Designing a minibinder for an Imm7 family immunity protein

Our target is an Imm7 family immunity protein, with this sequence: MFEYHGWAVVHQDPYEDDNARLQQIVEELRKVITEYGDGSGVTDVRWINGHCMVWFAGCPNHRHDCVFGLFAWLAGHAPGSYGLLYIRDDESPDYNNAFEVWCLRRGRVEVRLDPFLSPCIPVLEDEHDPLKA

Our starting binder is: SSEDLQRIENLIVFIKRGGMSKETLKRQLKYIKNEKIRKRAEKIVKENDLEGIVEEFKKVVEEMQ

This is the structural model for those sequences.
């Protein structure tokens, strides 16, 4: 199981008062979404109160890297952007029972383990009453 | 440039932590602005496996600093 949830607010650094420049970046973003799309997830780009916001989510059976391509593009071409990408991959060699949080800020990505959630794996089996043992 | 340096640094993270495939990685290289850096990155990706790509990208980052 591969599961991802992400969002970003799209900004062009360093001239954020140029709406034509931002609209140009968003037009290109729509093309990039098509280029990286595999048809298995959801991606949406909206203008809300003058801000461009992008959301993406999916739960394919196996890891694919389309979402990482999108996140890398945002980091490189819209470095004023900020956002989070929440990842779960139960086939990961090292992190198969954890959520990872990928942070986009000022054109740089960082990755940390999520301290709040873990995948729901053998928790249901651990719900057995210990007095039954 | 500092933008291309950051792009290469990010790609190292995506390969090591994200498991980015060579196919997706090749698409990211077209966005490197400096032609000399882009051509070098293209050669590195073509000639190496993912572990070798990380090692060669680290050398590129060192040279750009």
């Amino acid at each position: 199981m591969f599961e991802y949830h992400g969002w970003a607010v799209v900004h062009q650094d360093p001239y954020e008062d140029d709406n034509a420049r931002l609209q140009q970046i968003v037009e290109e973003l729509r093309k990039v979404i098509t280029e990286y799309g595999d048809g298995s997830g959801v991606t949406d780009v909206r203008w809300i109160n003058g801000h461009c916001m992008v959301w993406f989510a999916g739960c394919p059976n196996h890891r694919h890297d389309c979402v990482f391509g999108l996140f890398a593009w945002l980091a490189g071409h819209a470095p004023g952007s900020y956002g989070l990408l929440y990842i779960r991959d139960d086939e990961s060699p090292d992190y198969n029972n954890a959520f990872e949080v990928w942070c986009l800020r000022r054109g740089r990505v960082e990755v940390r383990l999520d301290p709040f959630l873990s995948p729901c794996i053998p928790v249901l089996e651990d719900e057995h009453d210990p007095l039954k043992a | 440039s500092s933008e291309d340096l950051q792009r290469i640094e990010n790609l190292i993270v995506f390969i090591k932590r994200g498991g980015m495939s060579k196919e997706t990685l090749k698409r990211q290289l077209k966005y490197i602005k400096n032609e000399k850096i882009r051509k070098r990155a293209e050669k590195i990706v073509k000639e190496n496996d993912l572990e070798g790509i990380v090692e060669e990208f680290k050398k590129v980052v060192e040279e750009m600093q």

The structures and binding effects that follow all come from computation, and none has been measured.

We begin with two swaps in the binder, R7K and R27A. Predicted binding is essentially unchanged, so we keep the starting design as the parent sequence. Arg7 hydrogen-bonds to the backbone of the target's Gly76, while lysine simply rests against it. Arg27 lies against the target's Tyr36, which alanine only grazes. Neither original contact seems essential.

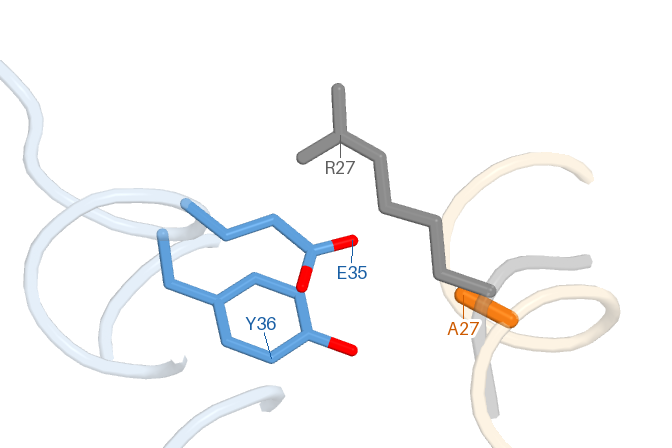
R27A near the target's Glu35 and Tyr36, with the old side chain gray, the new one orange and target residues blue. Only one of the repeated predictions is pictured each time, with dashes for its possible hydrogen bonds; the text counts only contacts that most of the models share.

Next come R17L and T24H, and predicted binding is sharply reduced. In the parent, Arg17 forms a salt bridge with the target's Glu100 and lies across Tyr95, Trp102 and Val111, while Thr24 hydrogen-bonds to the target's Asp65. Leucine cannot make that salt bridge, but this design has no reliable pose, and we cannot separate the swaps.

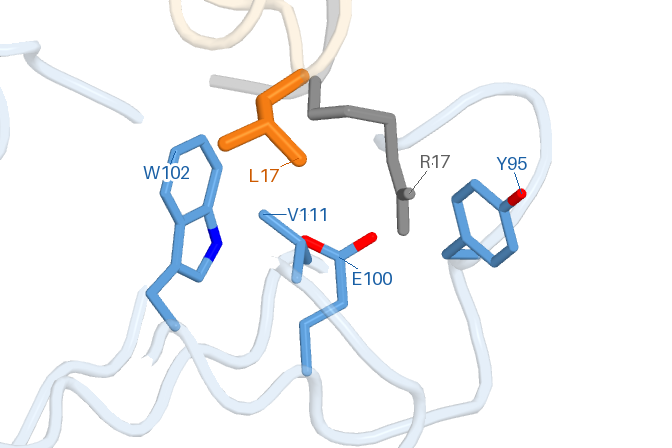
R17L, laid onto the parent's pose, with the target's Tyr95, Glu100, Trp102 and Val111.

With R7L and N10I, predicted binding is reduced. The binder's Asn10 normally hydrogen-bonds to the target backbone at Gly107 and Val109. Hydrocarbon side chains can replace neither those bonds nor the one from Arg7, which may explain the loss, although the model cannot place this design with confidence.

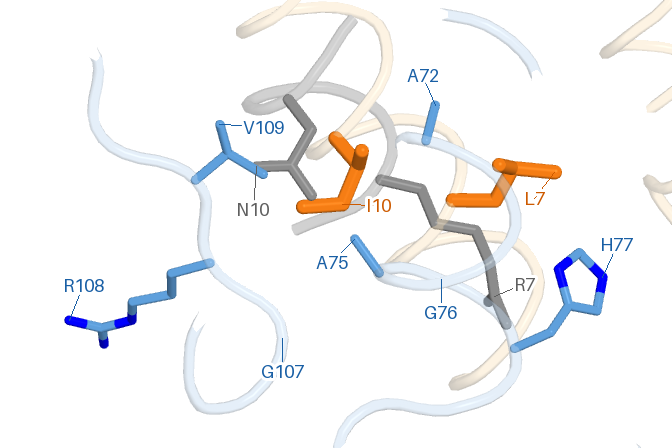
N10I and R7L with the target's Gly76, Gly107, Arg108 and Val109.

Now we try R27Y alone. It reduces predicted binding. Tyrosine sits against the target's Tyr36 just as arginine does, so the contacts don't explain the result. Since alanine was tolerated, perhaps this position accepts trimming more readily than a rigid ring.

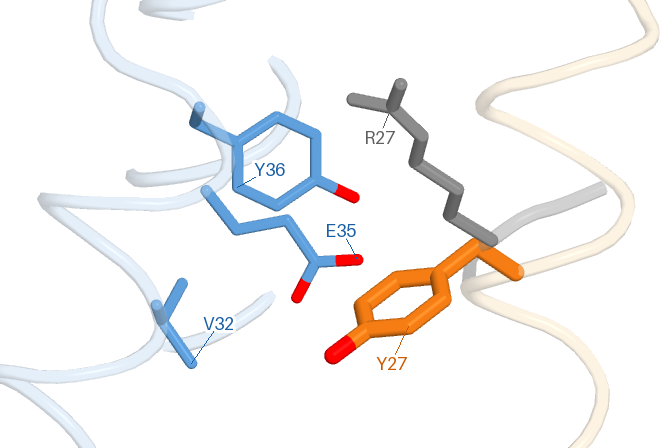
R27Y beside the target's Val32, Glu35 and Tyr36.

The following design pairs R7E with N10Q, and predicted binding is greatly reduced. No dependable pose emerges. Glutamate reverses the charge beside the target's Gly76, and glutamine carries the amide of Asn10 one carbon farther out, possibly spoiling its fit to the target backbone. Either could be responsible.

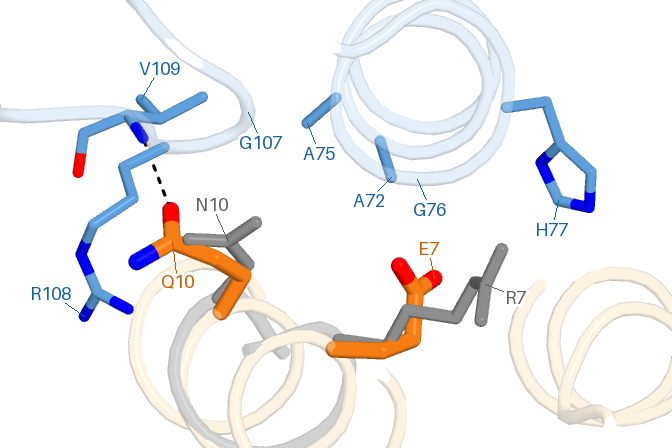
N10Q and R7E with the target's Gly76, Gly107, Arg108 and Val109.

What about F14L with R17D? Predicted binding is reduced. The binder's Phe14 nestles among the target's Phe68, Phe71, Ala72, Trp102 and Val109, and the smaller leucine no longer reaches Phe71 or Val109. Aspartate at 17 gives up the target's Tyr95 and the salt bridge to Glu100. Both losses plausibly matter.

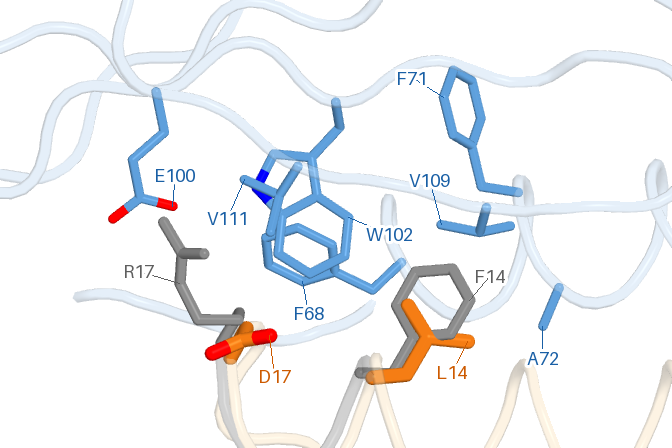
F14L and R17D with the target's Phe68, Phe71, Glu100, Trp102 and Val109.

Taking F14S on its own, we see predicted binding reduced by a wide margin. The pose becomes uncertain, and this time a single swap is responsible. A small polar serine presumably leaves the target's hydrophobic pocket empty, suggesting that the phenylalanine ring anchors the binder.

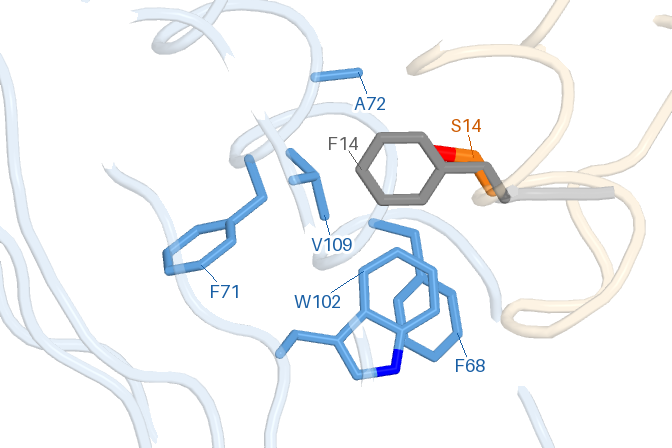
F14S with the target's Phe68, Phe71, Ala72, Trp102 and Val109.

We turn to T24M and K26L. Predicted binding is greatly improved, and this becomes the parent sequence. Methionine gives up threonine's hydrogen bond to the target's Asp65, but still touches that residue and extends to Tyr36 and Gly69. Its flexible, nonpolar chain may fill space that threonine leaves open. Position 26 has no lasting target contact before or after, though leucine could help the binder's own helix, so the credit stays with the pair.

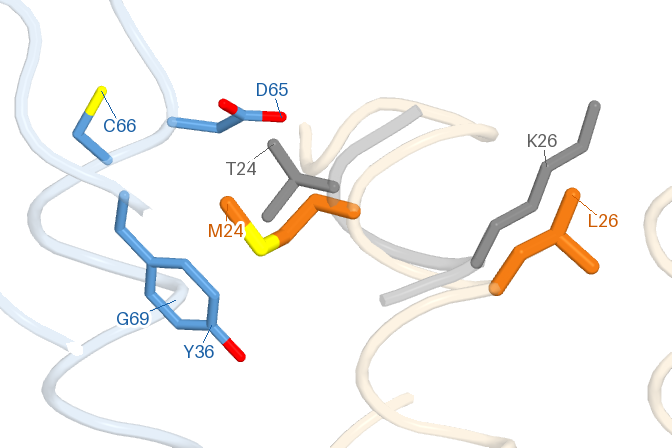
T24M and K26L, shown with the target's Tyr36, Asp65, Cys66 and Gly69.

In a loop of the binder we make G19R, and predicted binding is improved. Glycine only brushes the target's Arg63. Arginine reaches Phe68 and Trp102 on the target and forms salt bridges with Asp89 and Glu100. These gains apparently outweigh both the nearby positive charge of Arg63 and the loss of the hydrogen bond from the binder's Arg17 backbone to that residue. We carry Arg19 into the parent sequence.

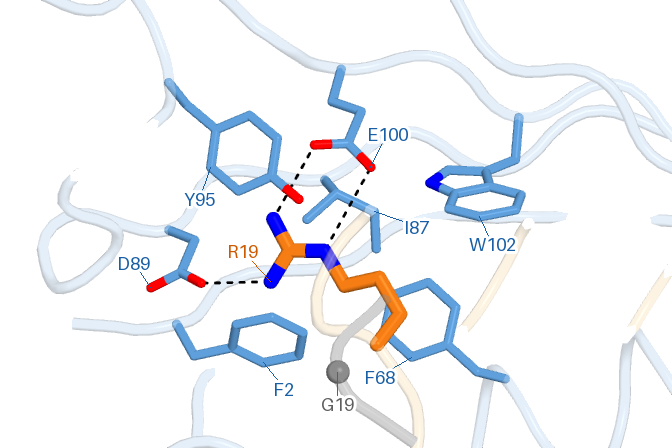
G19R with the target's Phe68, Asp89, Glu100 and Trp102.

Here is R7M, for which predicted binding is strongly reduced. In the current parent, Arg7 rests on the target's Gly76, and methionine does too. Elsewhere, the binder's Asn10, Arg27 and Gln28 lose packing against the target's Arg108, Tyr36 and Ala72, respectively, while Gln6 gains a hydrogen bond to Arg108. Lysine was tolerated at 7, whereas designs with leucine, glutamate or methionine all suffer. I infer that positive charge matters here, perhaps because Gly76 lies near the partially negative end of a target helix.

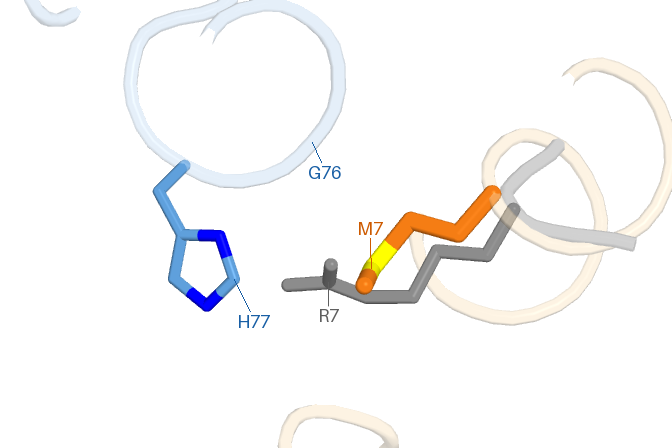
R7M beside the target's Gly76 and His77.

With K58E, predicted binding is about the same, and the parent stays. Neither side chain makes steady contact from this spot on the binder's fourth helix. The binder's Arg17 does lose touch with the target's Tyr95, at no evident cost.

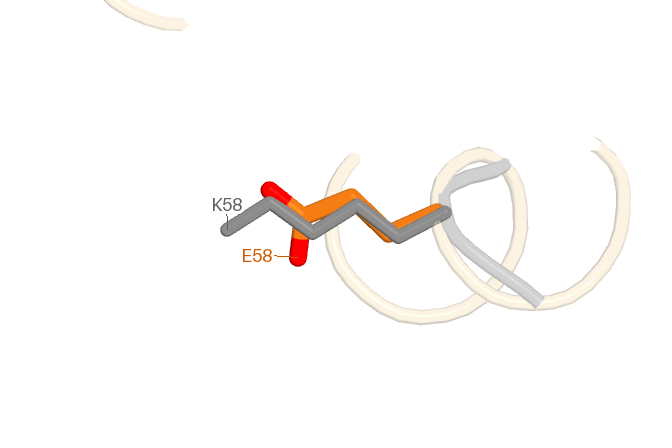
K58E, with no target residue close enough to be drawn.

Combining S21P and M24Y gives much reduced predicted binding. The binder's Ser21 hydrogen-bonds to the target's Asp65 through both backbone and side chain. Proline, lacking a backbone NH and a hydroxyl, merely touches it. Tyrosine at 24 trades the target's Gly69 for Cys66, and the binder's Arg27 picks up the target's Glu35. The lost hydrogen bonds are a likely cause, but the tyrosine may contribute.

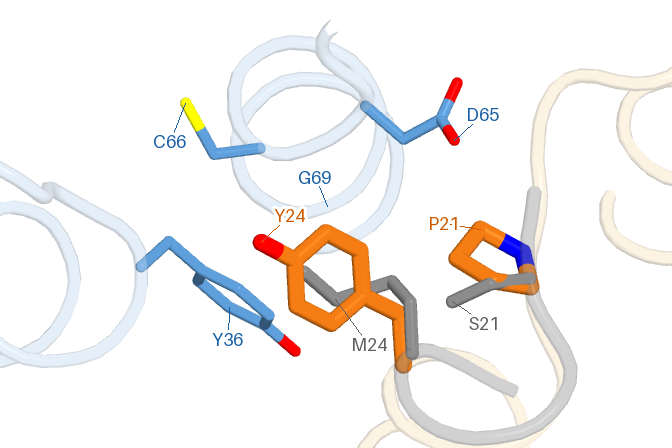
M24Y and S21P with the target's Tyr36, Asp65, Cys66 and Gly69.

Now M24Y comes with R17Y, and predicted binding is again heavily reduced. Tyr24 keeps methionine's contacts and adds the target's Cys66. Tyr17 gains a backbone hydrogen bond to the target's Arg63 but loses Tyr95 and the Glu100 salt bridge. The binder's Arg19 also shifts against Arg63, losing its own bridge to Glu100 and its packing on Phe68 and Asp89. Disruption of this charged network may be the problem, though neither swap is tested alone.

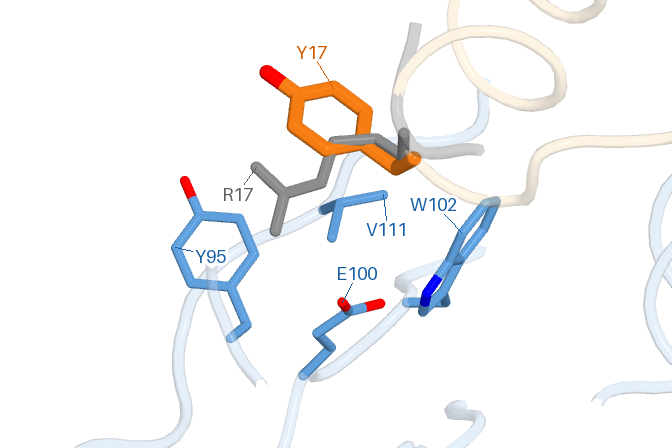
R17Y with the target's Tyr95, Glu100, Trp102 and Val111.

On the binder's second helix we try Y31W. Predicted binding is reduced. Both rings lie against the target's Trp73 and His77, and the binder's Gln6 even gains a hydrogen bond to the target's Arg108. The contacts offer no explanation, though the larger ring may fit less comfortably.

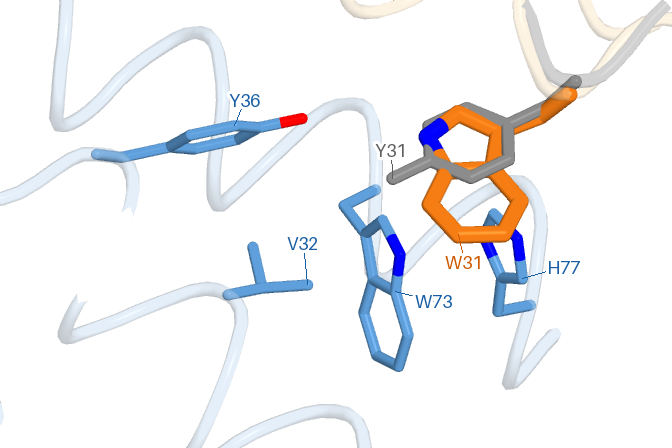
Y31W with the target's Val32, Tyr36, Trp73 and His77.

The swaps S1G and Q6M leave predicted binding effectively unchanged, so neither is kept. Position 1 has no steady contact either way. Methionine at 6 drops glutamine's hydrogen bond to the backbone of the target's Gly107 but still lies along Gly107 and Arg108.

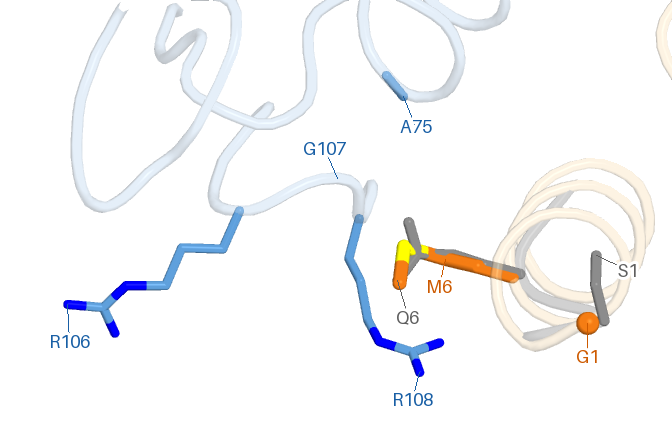
Q6M and S1G, shown with the target's Arg106, Gly107 and Arg108.

Pairing Q6M with E55K, we find predicted binding holding steady, and we retain the parent. Met6 makes the same exchange as before, and position 55 has no persistent target contact with either charge. Taken together, these two designs suggest that the Gln6 hydrogen bond is dispensable.

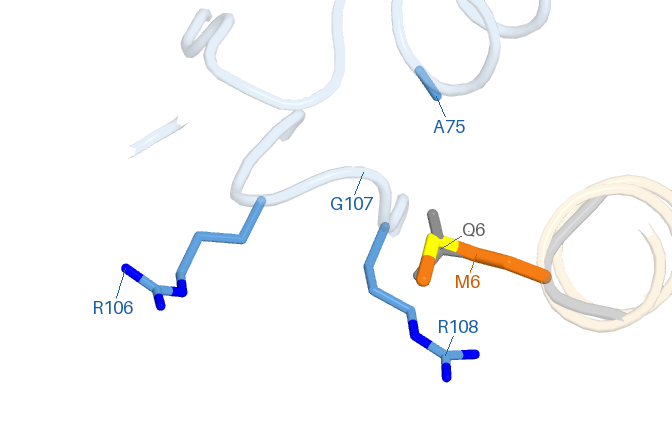
Q6M with the target's Ala75, Arg106, Gly107 and Arg108.

For R19V with S21H, predicted binding is severely reduced. Valine still touches the target's Phe68 and Trp102, but cannot form salt bridges with Asp89 and Glu100. Histidine keeps the backbone hydrogen bond to the target's Asp65 and loses the side-chain one. A new hydrogen bond from the binder's Tyr31 to the target's Tyr36 evidently does not compensate. This loop seems to need its specific polar partners.

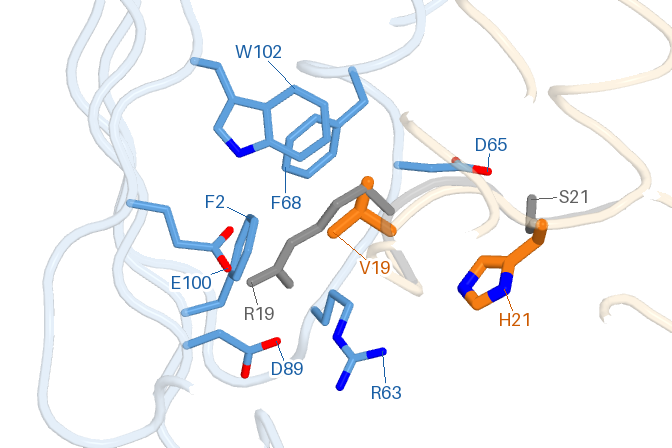
R19V and S21H with the target's Asp65, Phe68, Asp89, Glu100 and Trp102.

Then we have N10W and R17Y. Predicted binding is drastically reduced, and the binder adopts a different pose. Trp10 lies on the target's Trp102 and Val109, without asparagine's hydrogen bonds to the backbone. Tyr17 leaves the target's Glu100 and ends up against Tyr36, Asp65 and Cys66. Together, the bulky rings appear to remove interactions that hold the first helix in register.

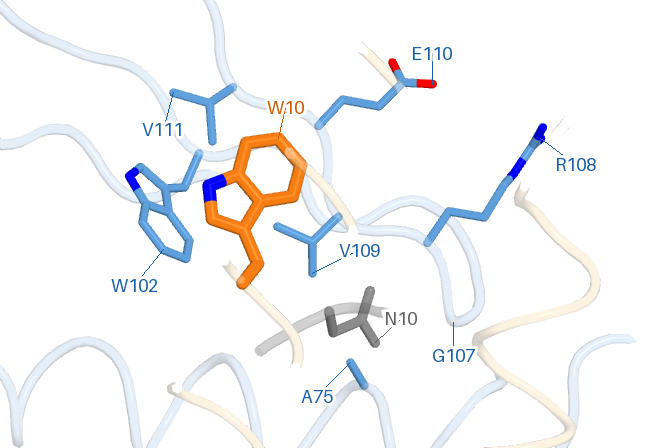
N10W with the target's Trp102, Gly107, Arg108 and Val109.

The best design overall carries G19R, T24M and K26L. It has a confidently modelled interface, and its predicted binding is greatly improved over the start.

Its sequence is: SSEDLQRIENLIVFIKRGRMSKEMLLRQLKYIKNEKIRKRAEKIVKENDLEGIVEEFKKVVEEMQ

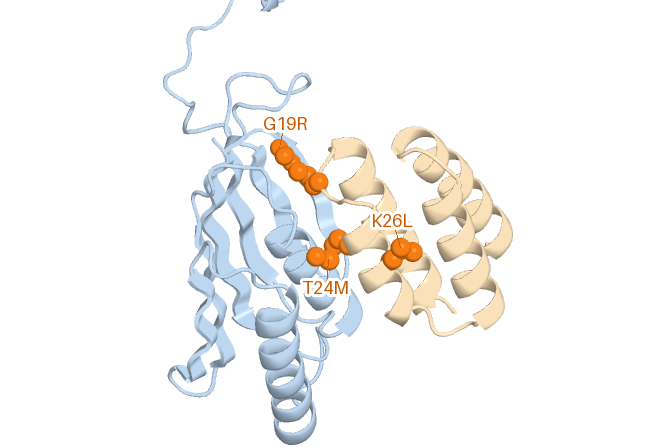
The whole final complex, with the target pale blue, the binder pale orange and the side chains that differ from the start as orange spheres.

So what does this target want from a binder? The predictions favor a large hydrophobic anchor, Phe14, in the pocket formed by the target's Phe68, Phe71, Ala72, Trp102 and Val109. Beside it they favor long, positive side chains, with Arg17 reaching the target's Glu100 and Arg19 reaching both Asp89 and Glu100. Position 7 also appears to need positive charge, near the target's Gly76.

They favor small hydrogen-bonding residues at binder positions 10 and 21: asparagine for the target backbone at Gly107 and Val109, and serine for Asp65, although both were only changed alongside other swaps. On the second helix, they favor a flexible methionine at 24 against the target's Tyr36 and Gly69, introduced together with Leu26, and tyrosine at 31 against Trp73 and His77. The binder's Glu9 and Gln28 also make polar contacts, with the target's Arg108 and Tyr36 respectively, but remain untested.

Binder positions 1, 6, 55 and 58 look tolerant of the swaps tried. The predictions argue against shrinking the anchor, removing the positive charges at 7, 17 or 19, or putting new or larger rings at 10, 17, 21, 24, 27 or 31, with the caution that several of those rings were seen only in combination.